A binder to this site on a nonstructural protein has to cover a chemically mixed surface, where hydrophobic side chains lie among amides and charged groups. Burying the former is favorable, but each polar group taken out of water needs a new partner.

The target sequence: MSNKVLVSVYDKVAGLYSPVMTEVNTDSAIRNFKLGAKQNAQISACPQDYELHLICSMDDETGLVFRSTEEQSAPICLFKAVDLFSAE

The starting design, a 63-residue minibinder: MSERARRLNRLIYEKLRRSARSLRRAVERGEISEEEGSVLWFNAAFDWLYARNAVREADEAEQ

This is the structural model for those sequences.
């Protein structure tokens, strides 16, 4: 089974999602989000405002979009930017 | 939300879309890796979210 994940950056203050992008898997999405957040000064100033959310999954061979479970009615938070910067 | 704010939101969205296409093409040409393209897209998404908030704040101050 070859799946990709559709992810988006959620701004908790604005209540807005960025446009979606595909990643190979959730681990890759988290790694790339963390690297991107480290390069961005606005995120470093207010990391508590941003989260990486899993919107859905997609089967790479068929293009079918599905949720990780039948009960998933909302995006799932994969990583909070605050956890990258809150070592203290 | 004012008409000006709606137009500005469309403009910053179109800017993000152009950036996404440019990044995809750069990856396809081998100019950057898929990982580099993804990292740069996340950076653009952060900037887009910041710009959307700035438009909202300016619109609220005018009303």
């Amino acid at each position: 089974m070859s799946n990709k994940v559709l992810v988006s950056v959620y701004d908790k203050v604005a209540g807005l999602y960025s446009p979606v992008m595909t990643e190979v898997n959730t681990d890759s999405a988290i790694r790339n989000f963390k690297l991107g957040a480290k390069q961005n000064a606005q995120i470093s100033a207010c990391p508590q405002d941003y989260e990486l959310h899993l919107i859905c999954s997609m089967d790479d061979e068929t293009g079918l979009v599905f949720r990780s479970t039948e009960e998933q009615s909302a995006p799932i938070c994969l990583f909070k930017a605050v956890d990258l910067f809150s070592a203290e | 939300m004012s008409e000006r704010a709606r137009r500005l939101n469309r403009l910053i969205y179109e800017k993000l879309r152009r950036s996404a296409r440019s990044l995809r093409r750069a990856v396809e040409r081998g100019e950057i890796s898929e990982e580099e393209g993804s990292v740069l897209w996340f950076n653009a998404a952060f900037d887009w979210l910041y710009a959307r908030n700035a438009v909202r704040e300016a619109d609220e101050a005018e009303q």

The binder's second helix supplied most of the starting interface, with Phe42 and Phe46 lying against target Val9 and Phe33, while its first helix reached target Pro19. All structures here were computed, and every verdict on binding is a prediction from a modeled interface, not a measurement.

Step 1 changed binder Leu49 to Tyr, in the second helix, and was predicted to be deleterious. The leucine had nestled among target Val9, Leu16, Ser18 and Tyr50. The variant could not be placed reliably, so its contacts are unknown, but a rigid ring may have been too bulky there.

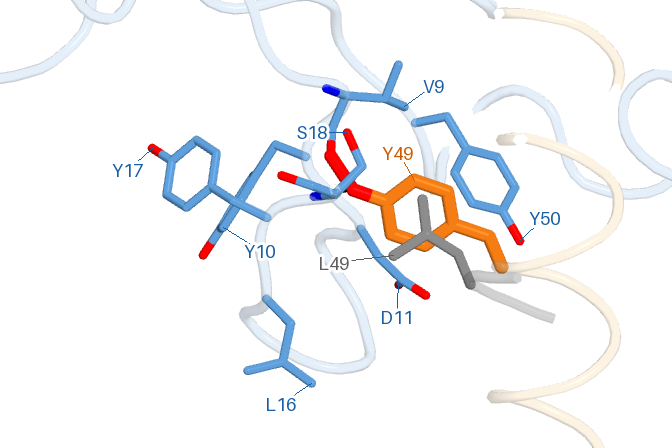
Binder Leu49 to Tyr, with the old side chain in gray, the new one in orange, and target residues including Val9, Leu16, Ser18 and Tyr50 in blue. These views use one predicted model apiece and draw its polar contacts as dashes; the description keeps to bonds found in a majority of the models.

Step 2, binder Asn43 to Phe, made the starting design less likely to bind, by the model. The asparagine had hydrogen-bonded to target Gln39, Asn40 and the backbone of Gly36. No dependable complex emerged, plausibly because phenylalanine adds bulk and cannot make those bonds.

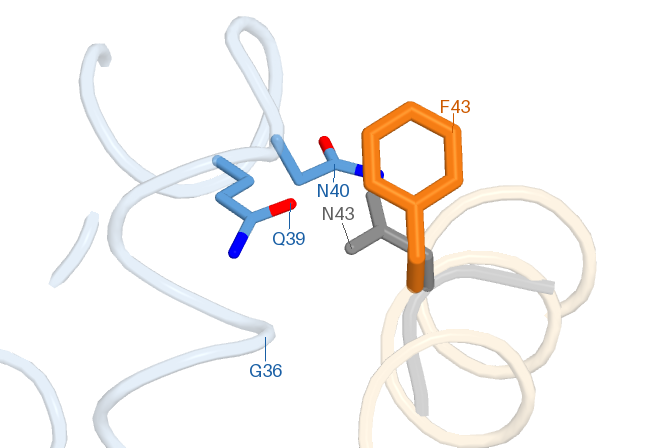
Binder Asn43 to Phe, beside target Gly36, Gln39 and Asn40.

In step 3, binder Tyr13 to Leu, in the first helix, was predicted to be neutral. Both side chains only grazed target Pro19, so there was probably little to gain or lose. The starting design remained the running best.

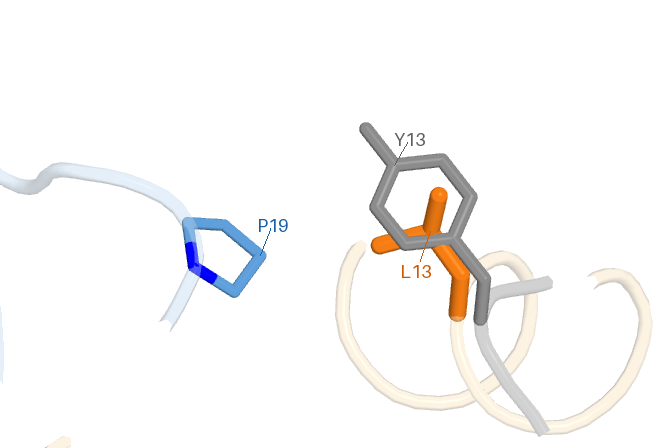
Binder Tyr13 to Leu, near target Pro19.

Step 4 changed binder Leu16 to Phe, also in the first helix, and was predicted to be beneficial. Both residues rested on target Pro19, but an aromatic face often stacks well against proline, which may explain the gain. Although binder Asp47 lost its hydrogen bond to target Asn40, this variant became the running best.

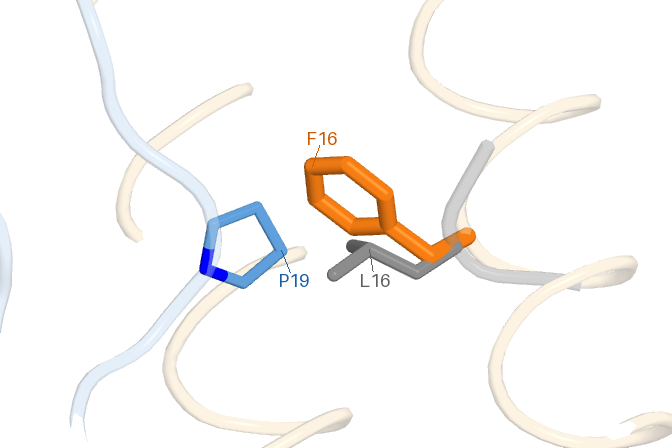
Binder Leu16 to Phe, with target Pro19.

Step 5 combined binder Ser38 to Tyr with Arg52 to Trp and was predicted to be strongly deleterious. The serine had hydrogen-bonded to target Glu23 and Asn32, whereas the arginine only brushed target Leu16. The variant had no trustworthy placement, and this step alone could not separate the substitutions.

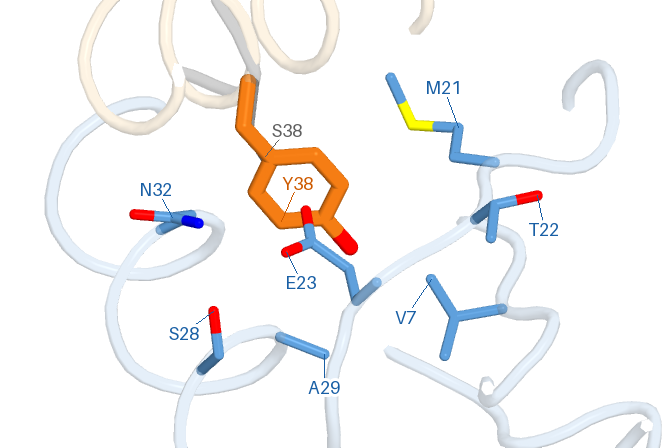
Binder Ser38 to Tyr, laid onto the earlier design's pose, among target Met21, Glu23 and Asn32.

With binder Asp47 to Thr, step 6 was less likely to bind, by the model. The aspartate had hardly reached target Asn40, while threonine hydrogen-bonded to it, as did the backbone of binder Asn43. Binder Phe46 gained contact with target Tyr50, but binder Phe42 and Asn53 parted from target Met21 and Ala14, respectively. Those losses may have outweighed the gains.

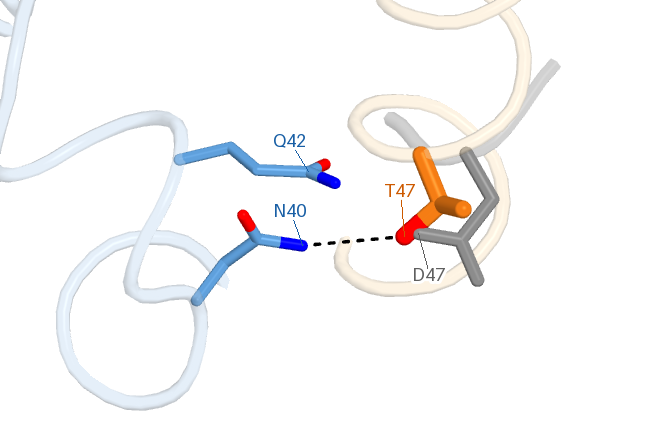
Binder Asp47 to Thr, near target Asn40 and Gln42.

Step 7, binder Glu35 to Thr, was predicted to be neutral and was not kept. A salt bridge with target Arg31 gave way to glancing contacts with Arg31, Asn32 and Leu35. The bridge apparently contributed little, as is common when water competes for both charges.

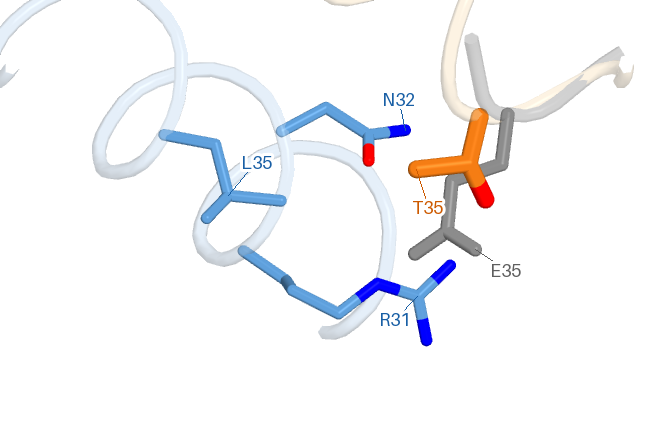
Binder Glu35 to Thr, beside target Arg31, Asn32 and Leu35.

Step 8 changed binder Ser38 to Tyr alone, leaving the design far less likely to bind, by the model. Serine had fitted against target Asn32 while bonding to it and to Glu23, and the tyrosine variant again gave no reliable complex. The ring probably lacked room. This substitution was enough to account for step 5, leaving the effect of binder Trp52 unknown.

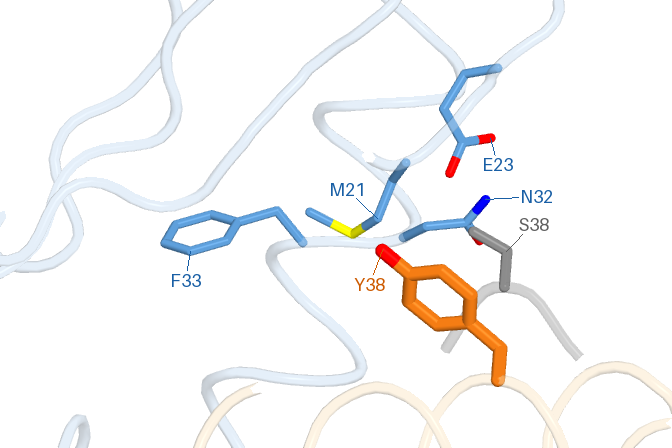
Binder Ser38 to Tyr, with target Met21, Glu23, Asn32 and Phe33.

Step 9 paired binder Trp48 to Tyr with Arg56 to Lys and was predicted to be beneficial. Tyrosine covered target Ser18 and Pro19 as tryptophan had. Lysine hydrogen-bonded to the backbone of target Ala14, a loop residue that arginine had simply leaned on. That bond may have helped, but neither substitution was tested alone. Both entered the running best.

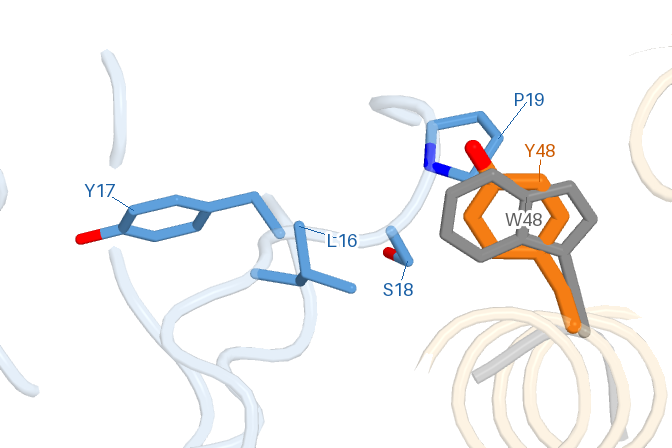
Binder Trp48 to Tyr, alongside target Leu16, Tyr17, Ser18 and Pro19.

In step 10, binder Glu35 to Leu and Lys56 to Met were together predicted to be deleterious. Glutamate only skimmed target Arg31 and Asn32 in this running best, and leucine was similarly peripheral. Methionine lay against target Leu16 but could not donate lysine's hydrogen bond to Ala14. Since position 35 had tolerated threonine, the lost bond is the likelier cause, though unproven.

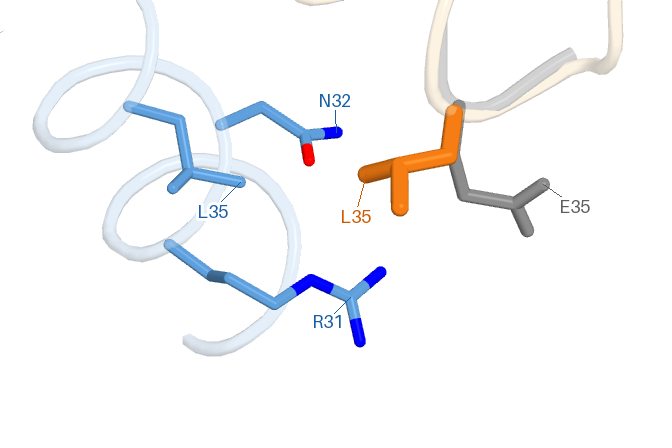
Binder Glu35 to Leu, near target Arg31, Asn32 and Leu35.

Step 11, binder Tyr50 to His with Asn53 to Phe, was about as likely to bind as the running best, by the model. Histidine preserved the contact with target Gln42, and phenylalanine added target Val13 to the existing contact with Ala14. Either both changes mattered little or their effects canceled, and neither was retained.

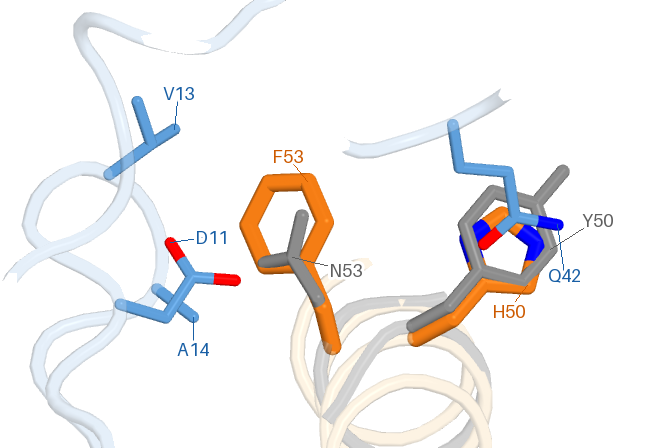
Binder Asn53 to Phe and Tyr50 to His, with target Asp11, Val13, Ala14 and Gln42.

Step 12 changed binder Trp41 to Ala and Tyr48 to Trp, a combination predicted to be neutral. Trp41 had covered target Pro19, Val20 and Met21, whereas alanine scarcely reached Met21, which now met binder Ala45. Position 48 stayed on target Ser18 and Pro19, and binder Arg52 lost contact with target Leu16. The large ring at 41 thus seemed dispensable, although the pair was not carried forward.

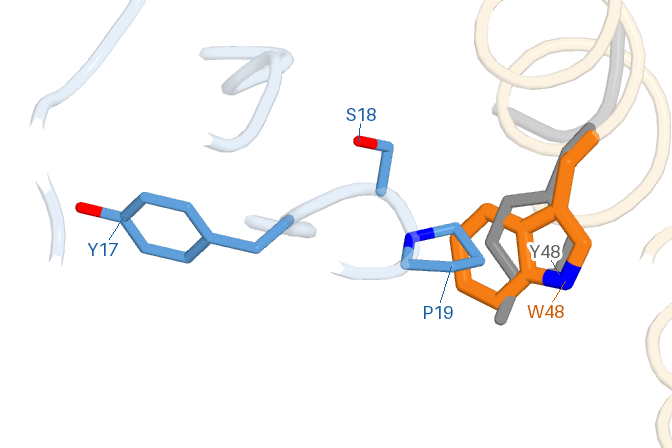
Binder Tyr48 to Trp, beside target Tyr17, Ser18 and Pro19.

Step 13, binder Asn53 to Arg, was predicted to be strongly beneficial. Asparagine had merely rested against target Ala14. Arginine lay along target Val13 and Ala14, formed salt bridges with target Asp11 and Asp49, and hydrogen-bonded to target Tyr50. Its long stem and positive tip apparently suited a site with acidic groups beyond a nonpolar edge. This became the running best.

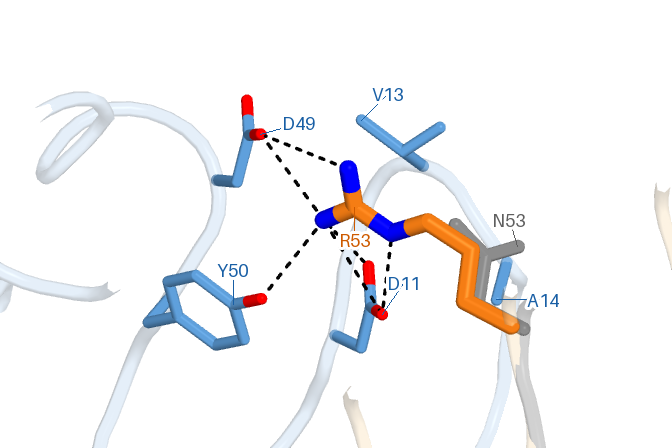
Binder Asn53 to Arg, among target Asp11, Val13, Ala14, Asp49 and Tyr50.

Changing binder Arg52 to Glu in step 14 made binding far less likely, by the model. Both side chains lay against target Leu16, and binder Asn43 gained a hydrogen bond to the backbone of target Gly36, so the contacts do not explain the result. One possibility is that negative charge was disfavored near the target's acidic patch.

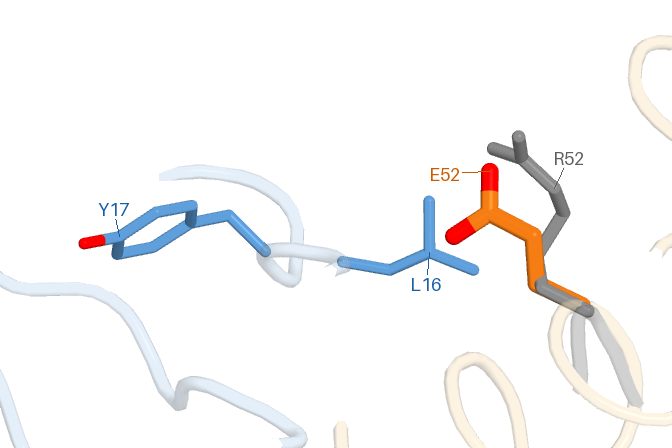
Binder Arg52 to Glu, with target Leu16 and Tyr17.

Step 15, binder Tyr50 to Leu, was predicted to be neutral and left the running best unchanged. Leucine met target Gln42 just as tyrosine had, suggesting that this contact needed neither a ring nor a hydroxyl.

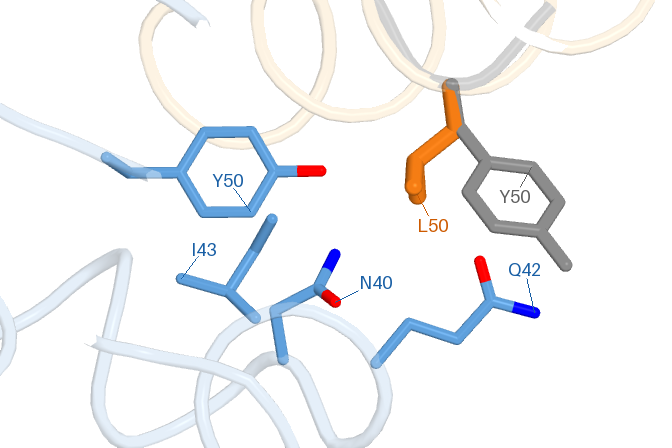
Binder Tyr50 to Leu, near target Asn40, Gln42, Ile43 and Tyr50.

In step 16, binder Arg53 to Lys was predicted to be deleterious. Lysine kept the salt bridges to target Asp11 and Asp49 and the contact with Ala14, but lost target Val13 and the hydrogen bond to target Tyr50. Binder Leu49 also lost touch with target Asp11. Arginine's reach and broad hydrogen-bonding tip therefore seemed to matter beyond its charge.

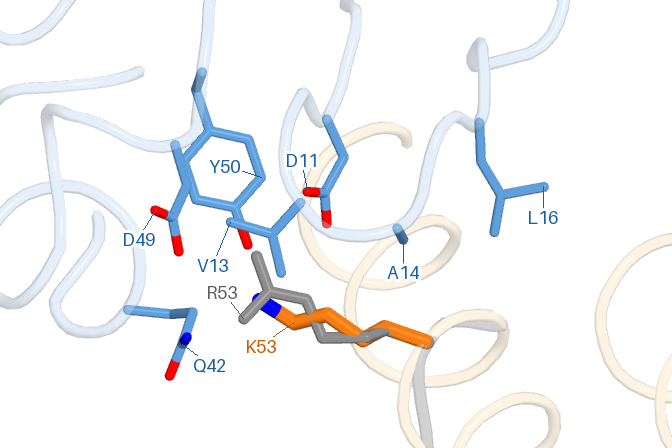
Binder Arg53 to Lys, with target Asp11, Val13, Ala14, Asp49 and Tyr50.

Step 17 changed binder Leu49 to Phe and was predicted to be strongly deleterious. The ring had the same target neighbors as leucine, including Val9, Leu16 and Tyr50. Binder Phe46 gained contact with target Tyr50 and binder Asp47 bonded to target Asn40, but binder Tyr48 and Arg53 came away from target Ser18 and Ala14, respectively. Together with step 1, this suggested that a ring at 49 crowded the interface.

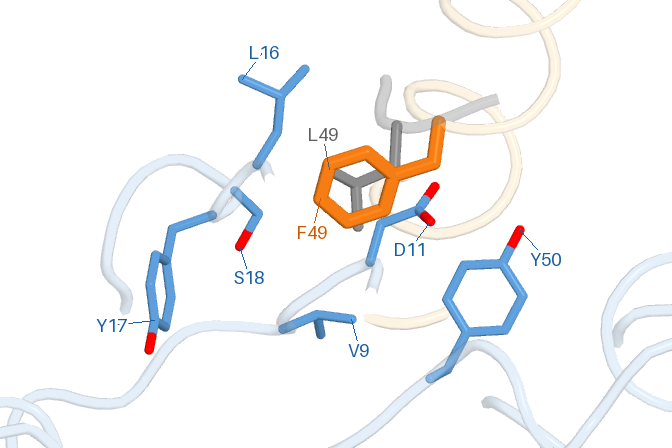
Binder Leu49 to Phe, among target Val9, Asp11, Leu16, Tyr17, Ser18 and Tyr50.

With binder Trp41 to Leu, step 18 was more likely to bind, by the model, and became the running best. Leucine gave up target Pro19 and Val20 but kept Met21, against which binder Ala45 also settled. A medium-sized side chain may have let the helix sit closer while holding Met21 better than alanine had, though the second substitution in step 12 clouds that comparison.

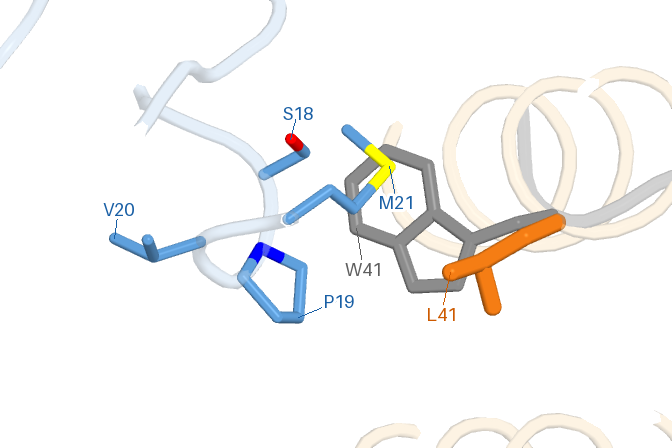
Binder Trp41 to Leu, beside target Ser18, Pro19, Val20 and Met21.

The best design of the series was: MSERARRLNRLIYEKFRRSARSLRRAVERGEISEEEGSVLLFNAAFDYLYARRAVKEADEAEQ

It carried Leu16 to Phe, Trp41 to Leu, Trp48 to Tyr, Asn53 to Arg and Arg56 to Lys. Its interface was confidently predicted, and it was far more likely to bind than the start, by the model.

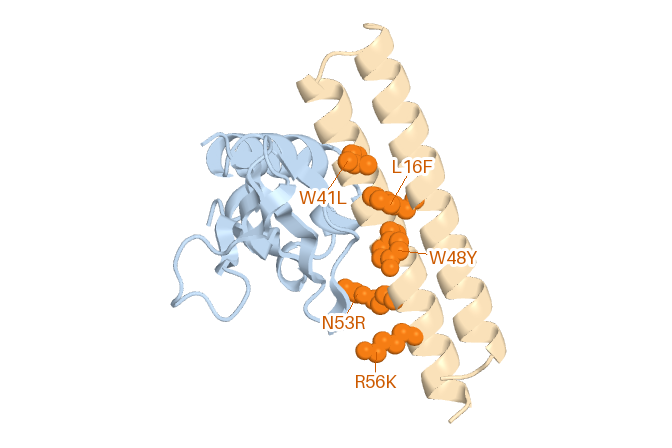
The whole final complex, with the target in pale blue, the binder in pale orange, and side chains that differ from the start as orange spheres.

For this target, the predictions favor a helix with a closely fitted hydrophobic center and specific polar contacts around it. Binder Phe42 and Phe46, never varied, formed that center with Leu49. Around it, the predictions favor binder Arg53 for target Asp11, Asp49 and Tyr50, a small polar Ser38 for target Glu23 and Asn32, and Asn43 for target Asn40. They also favor binder Phe16 on target Pro19, Leu41 on target Met21, and Tyr48 and Lys56 as a pair. Binder positions 13, 35 and 50 appeared tolerant. The changes to avoid, by the model, are aromatic rings at binder positions 38, 43 and 49, threonine at 47 and glutamate at 52.